Researcher: What surface does this nanobody cover? Its target is an S4 domain protein from Enterocloster.

Target sequence: MMKEFLLDWEKDTVEGAIEGLVGMGLVRDAKEFLNLLGRGEVSVEGELLAADDLGGVLYTGDVMKIGQGNFVRFIK

Starting nanobody: QVQLQESGGGLVQPGGSLRLSCTASESTGSMEAMGWYRQISGKERELVARITFANGRTDYSDSVKGRFTITRDNTKNTVYLQMNSLKRGDTAVYYCNAIIRGEKLRYRIWGQGTQVTVSS

Co-folded model of the target and the binder:
């Protein structure tokens, strides 16, 4: 059962999505998201993200895995 | 590295017109879209117009629909923003941007911005 995240075109980067991910309960807060990212526990379409990917742009159909059990599909 | 060069900003009276240009330093098959954002003083940067290269689709903010038109010239790697019926509320720094497909994610690149001032 995968949640869907409606992206705002003006906040459509990985970093820009963090607030919404927290609001959806997919991660407890921004610090936890950044910790997971630093540990290689965040991926998009199977590609592991790092801190230099925070400015990366998300699109319709992208699936992010957050930690071990949280998934979200982005829609625009 | 692709760089964006903007031109065409300036001072204009309400009701006037300006045409902004943005040229990419090279053509690349990884470029997926170009567009314009603006930053009104004291506010966050907002979308004005975008053109998606694969299908030519254009998108506009509601505040500019019917007044602004984005077009593309593939032969020159350039997009234009025709701004008609300008209002004082359109005063802002206008930034060109492009969306480029990277190895993992897409990323934006930005121009340096050009000032548009609508004042009588």
């Amino acid at each position: 059962m995968m949640k869907e995240f409606l992206l705002d075109w003006e906040k459509d980067t990985v970093e820009g999505a963090i607030e919404g991910l927290v609001g959806m309960g997919l991660v407890r807060d921004a610090k936890e998201f950044l910790n997971l990212l630093g540990r290689g526990e965040v991926s998009v379409e199977g590609e592991l993200l790092a801190a230099d990917d925070l400015g990366g742009v998300l699109y319709t159909g992208d699936v992010m895995k957050i930690g071990q059990g949280n998934f979200v599909r982005f829609i625009k | 590295q692709v760089q964006l060069q903007e031109s065409g900003g300036g001072l204009v009276q309400p009701g006037g017109s300006l045409r902004l240009s943005c040229t990419a330093s090279e053509s690349t098959g990884s470029m997926e879209a170009m567009g314009w954002y603006r930053q009104i003083s004291g506010k966050e940067r907002e979308l004005v117009a975008r053109i998606t290269f694969a299908n030519g689709r254009t998108d506009y903010s509601d505040s500019v629909k019917g007044r602004f038109t984005i077009t593309r010239d593939n032969t020159k790697n350039t997009v234009y923003l025709q701004m008609n019926s300008l209002k004082r509320g359109d005063t802002a720094v206008y930034y060109c941007n492009a969306i480029i497909r990277g190895e993992k994610l897409r990323y934006r690149i930005w121009g340096q911005g050009t000032q548009v001032t609508v004042s009588s």

Modeller: Mostly loops, with aromatic W9 and Y59, a hydrophobic patch around V44 and L49, and acidic E10, D12 and D53. The binder reaches them chiefly through CDR3, with further contacts from CDR2 and the framework. All the structures and binding outcomes here are computed, not measured.

Researcher: What happens with R50K, L105S and R106Y in the binder?

Modeller: That candidate is predicted to bind more weakly, so the start stays. Originally R50 rests on target W9, L105 covers the hydrophobic patch, and R106 pairs its backbone with target V57. No reliable pose emerges afterwards. Serine may be too small and polar for the patch, but the three effects can't be separated.

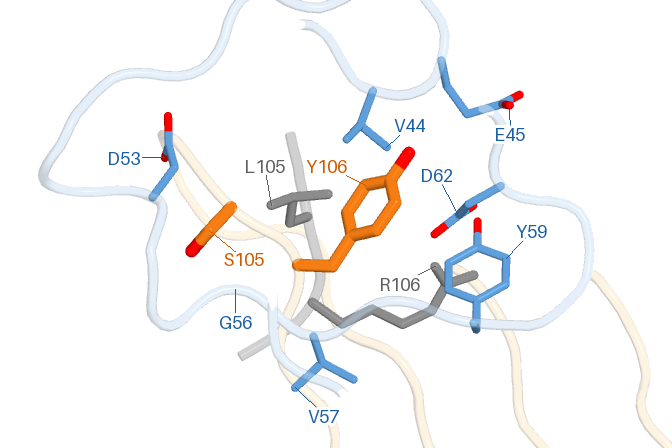
R106Y and L105S near target V44, V57 and Y59, with old side chains gray, new ones orange and target residues blue. Dashes in these pictures mark polar contacts in a single prediction; some don't hold up in repeat predictions, and the text doesn't count them.

Researcher: And K104M, in CDR3?

Modeller: It is expected to hurt, and is dropped. Lysine forms a salt bridge with target D53 and a hydrogen bond to the backbone of target L48. Methionine's side chain can do neither, which may explain the loss, though its placement is uncertain.

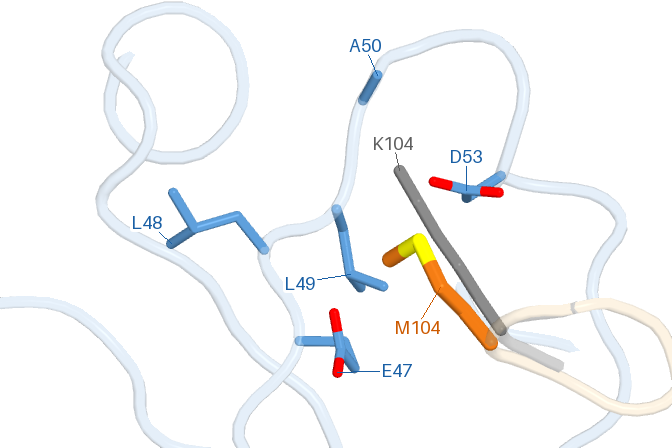
K104M beside target E47, L48 and D53.

Researcher: What about R50Y, in CDR2?

Modeller: A large predicted gain makes this the best design so far. Both side chains lie against target W9, and tyrosine may suit its indole ring here. Binder A33 also gains contact with W9, while binder E32 meets target Y59 and adds a backbone hydrogen bond, so the benefit may lie in how the whole binder settles.

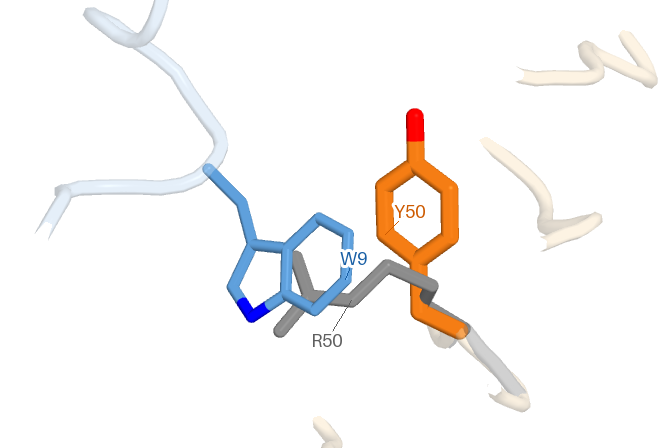
R50Y at target W9, with the old binder laid onto the new pose.

Researcher: With Y50 in place, what does L105W do?

Modeller: It is predicted to bind much more weakly. Tryptophan still touches target V44 and L49 and adds a hydrogen bond to D53, but leaves G56. Hydrogen bonds from binder K104 to target L48 and binder D59 to target W9 disappear, suggesting that the bulky ring displaces the binder. Leucine stays.

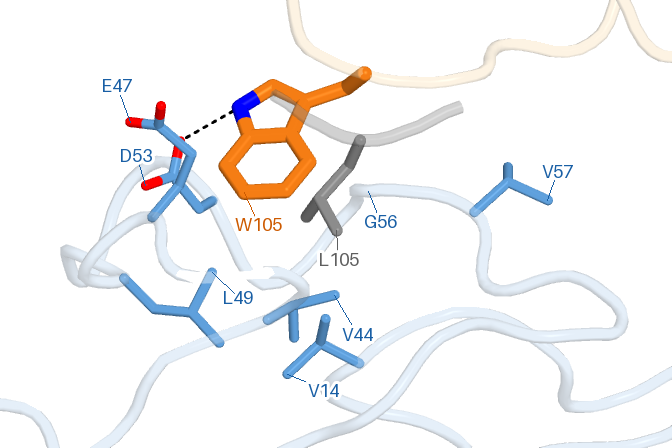
L105W among target V44, L49, D53 and G56.

Researcher: And L105I?

Modeller: Predicted binding is about the same, so leucine is retained. Isoleucine keeps target L49 and G56 but loses V44. A similarly sized hydrocarbon apparently serves this patch about as well.

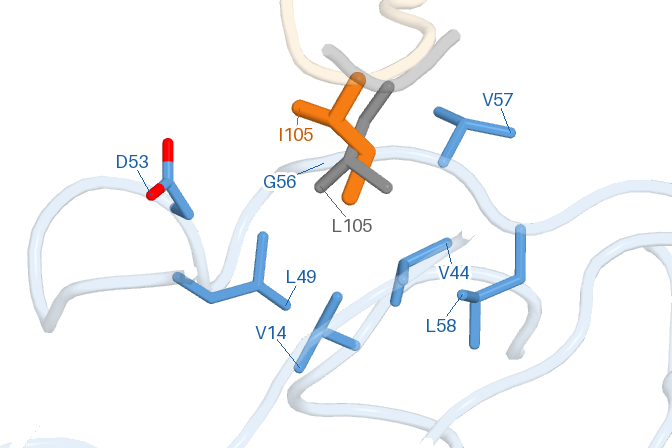
L105I near target V44, L49 and G56.

Researcher: Next door in CDR3, how does R106H fare?

Modeller: It is expected to help, and joins Y50 in the best design so far. The backbone pairing with target V57 and contact with Y59 persist. A salt bridge to target D62 becomes a hydrogen bond, histidine also touches target L58, and binder L105 reaches target V14. The compact ring may let the loop sit closer.

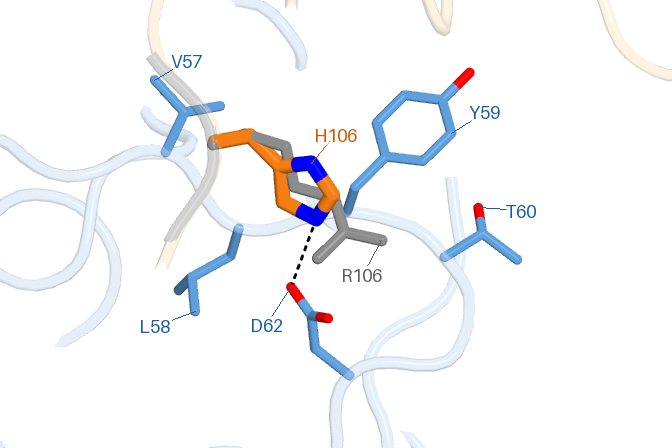
R106H alongside target V57, L58, Y59 and D62.

Researcher: What about L105I, Y107R and R108F together?

Modeller: That is a large predicted loss, and none is kept. Beforehand, L105 covers the hydrophobic patch, Y107 only grazes target V57, and R108 bonds to target D12 and the backbone of W9. The candidate has no dependable pose. Removing the salt bridge to D12 is a plausible cause, but that change isn't isolated.

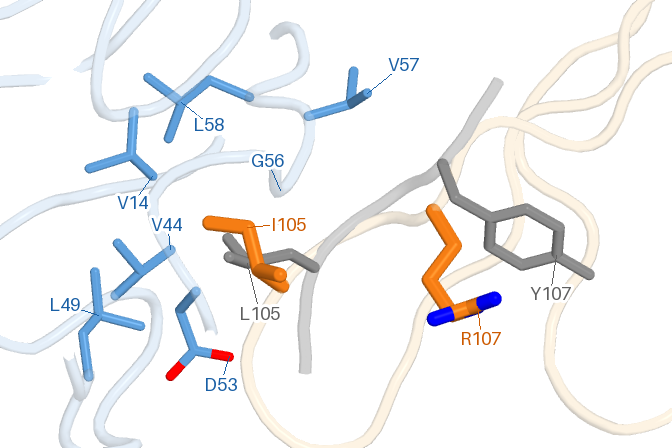
L105I and Y107R near target V44, L49 and V57.

Researcher: And Y50R, F53I and H106R?

Modeller: The candidate is predicted to bind far more weakly and is discarded. R50 still meets target W9, while R106 regains the D62 salt bridge but loses packing against target V57 and L58. Binder position 53, in CDR2, has no stable contact either way. Binder E32 and L47 also lose packing. Undoing two earlier gains probably matters, though F53I could contribute.

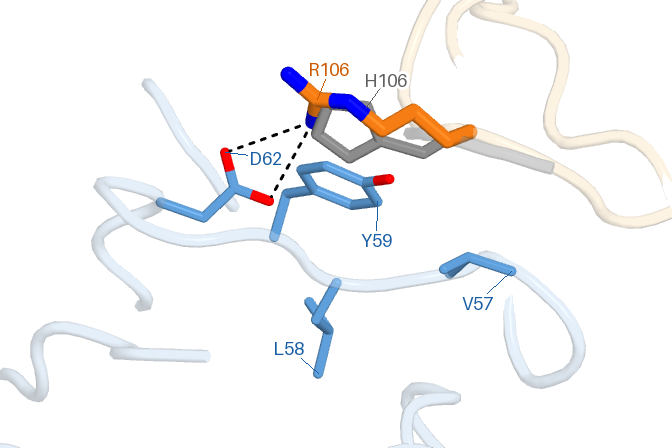
H106R beside target V57, L58, Y59 and D62.

Researcher: What comes of R57I, H106I and Y107A?

Modeller: They are expected to hurt badly, so all are dropped. Binder R57, in CDR2, hydrogen-bonds to the backbone of target K76, H106 bonds to target D62, and Y107 brushes target V57. Isoleucine side chains cannot make those bonds, but without a trustworthy new pose that explanation is tentative.

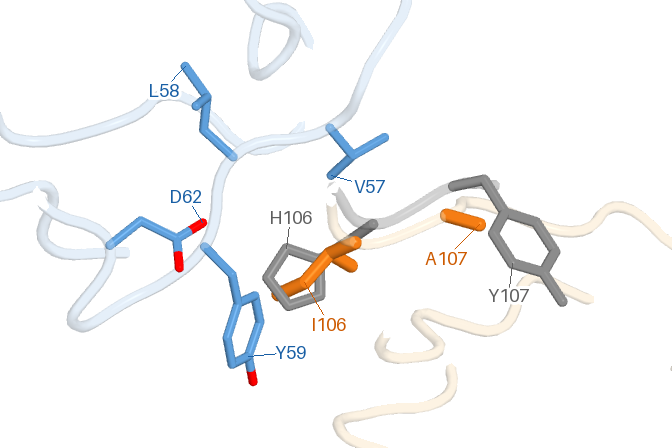
H106I and Y107A near target V57, Y59 and D62.

Researcher: How about E32N, Y50R and G56D?

Modeller: This candidate is predicted to bind more tightly and becomes the best design so far, with H106 retained. In CDR1, N32 keeps the contact with target Y59 and adds a backbone hydrogen bond. R50 lies against target W9 as tyrosine did, and binder position 56, in CDR2, still has no lasting contact. In the framework, Y37 engages target E10 while L47 lets go of E10 and W9. No single change can take the credit, but tyrosine at 50 is evidently dispensable in this combination.

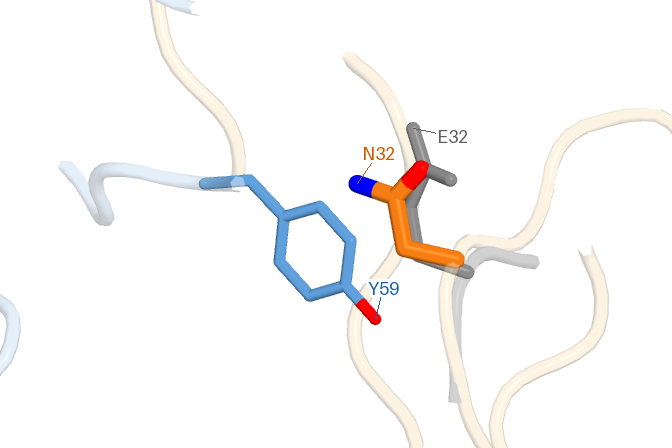
E32N next to target Y59.

Researcher: From there, what does R108H do in CDR3?

Modeller: It brings a large predicted loss, so arginine stays. Histidine touches target D12 and V57, but the salt bridge to D12 becomes a hydrogen bond. Binder Y37 also loses target E10, and binder T52 loses W9. A long, positive side chain seems valuable here, despite the like charge of target K76 nearby.

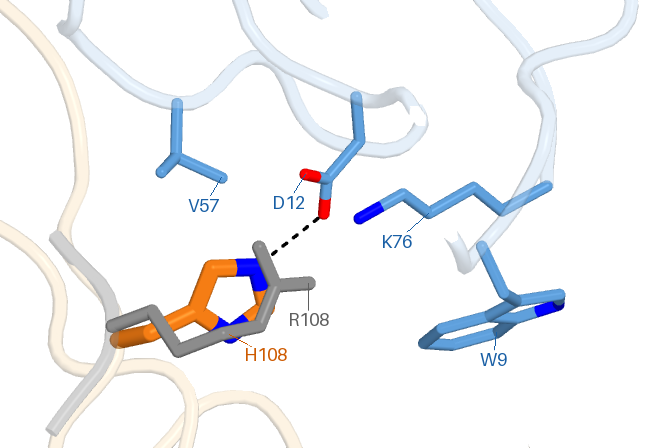
R108H among target W9, D12, V57 and K76.

Researcher: And N32D, Y107H and R108L?

Modeller: Much weaker binding is predicted, and they are set aside. N32 had held target Y59, Y107 had skimmed V57, and R108 had paired with D12. The new arrangement is unresolved. Leucine cannot form that charge pair, though the other changes may share the blame.

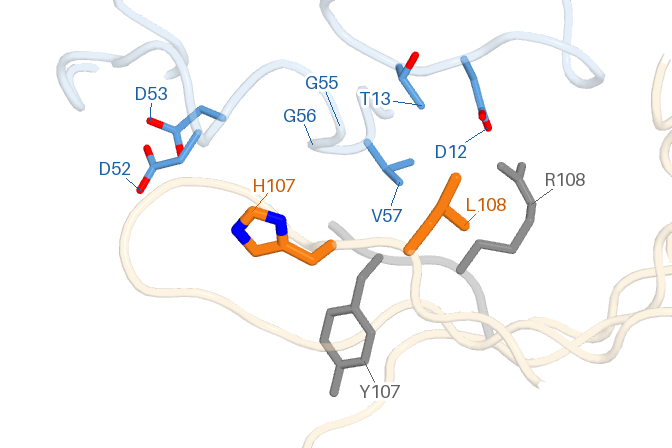
R108L and Y107H near target D12, G56 and V57.

Researcher: What about L105R alone?

Modeller: It is expected to hurt greatly and isn't kept. Leucine nestles among target V14, V44, L49, D53 and G56, whereas arginine yields no convincing pose. Burying a long, charged side chain in this mostly nonpolar patch is probably costly, even with D53 close by.

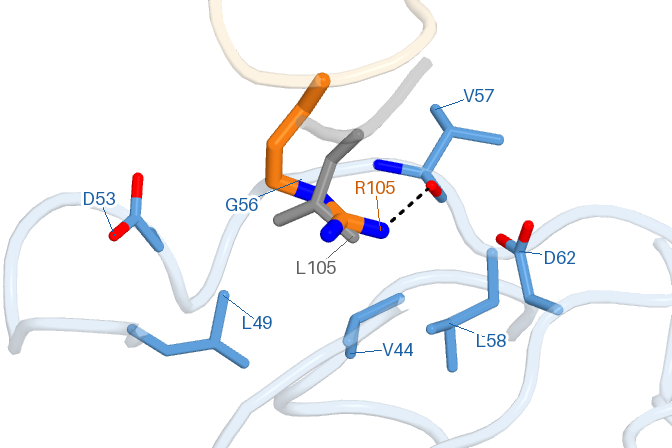
L105R near target V44, L49 and D53.

Researcher: And I99F, earlier in CDR3?

Modeller: The predicted loss is large, so isoleucine remains. It touches target W9, V57 and Y59 at once. Phenylalanine keeps only W9, and binder T52 loses its own W9 contact. The larger, flat ring seems to fit that junction poorly.

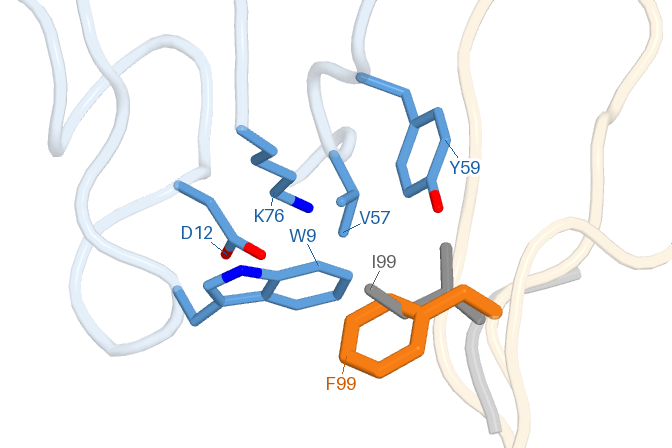
I99F among target W9, V57 and Y59.

Researcher: What does T52I do in CDR2?

Modeller: It leaves predicted binding essentially unchanged and isn't adopted. Either residue leans on target W9. A salt bridge appears between binder R50 and target E10, and the contacts don't explain why that brings no benefit.

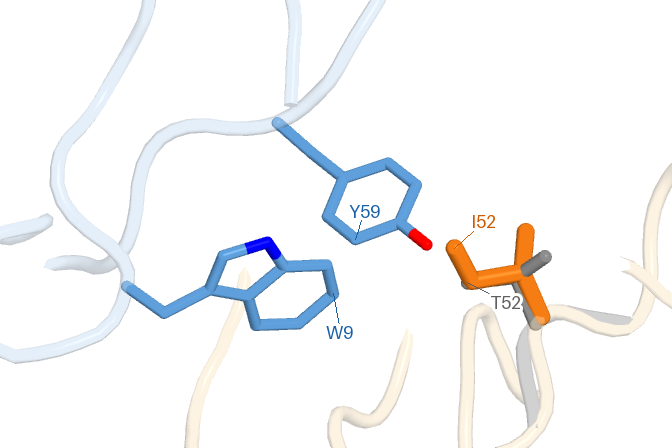
T52I beside target W9 and Y59.

Researcher: And R108G?

Modeller: That candidate is predicted to bind much more weakly and is dropped. Glycine loses the salt bridge to target D12 and scarcely reaches V57. As with histidine, binder Y37 leaves target E10, L47 returns to it, and T52 leaves W9. This suggests that arginine helps position the wider interface.

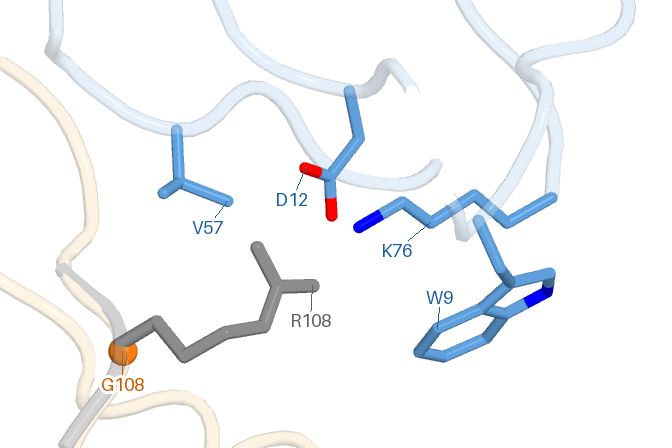
R108G near target W9, D12, V57 and K76.

Researcher: Which design comes out best overall?

Modeller: The one carrying E32N, G56D and R106H, with position 50 back at arginine. It is predicted to bind far more tightly than the start, and its interface is modelled with confidence.

Its sequence: QVQLQESGGGLVQPGGSLRLSCTASESTGSMNAMGWYRQISGKERELVARITFANDRTDYSDSVKGRFTITRDNTKNTVYLQMNSLKRGDTAVYYCNAIIRGEKLHYRIWGQGTQVTVSS

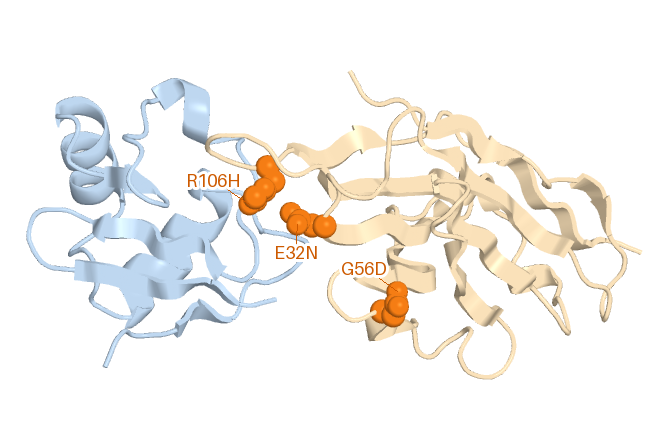
The final complex, with the target pale blue, the binder pale orange and side chains that differ from the start as orange spheres.

Researcher: So what does this target want from a binder?

Modeller: The predictions favor a CDR3 with positive charges at 104 and 108, facing target D53 and D12, and medium-sized aliphatic side chains: isoleucine at 99 against target W9, V57 and Y59, and leucine or isoleucine at 105 on the hydrophobic patch. At 106 they prefer histidine to arginine, with its backbone paired to target V57 and a hydrogen bond to D62.

Outside CDR3, they favor surrounding target W9 with binder A33, threonine or isoleucine at 52, and tyrosine or arginine at 50, depending on the other residues. Binder N32, at target Y59, and D56 are supported only as part of a combination. The changes to avoid are large rings at 99 or 105, arginine at 105, and removal of the charge at 104 or 108.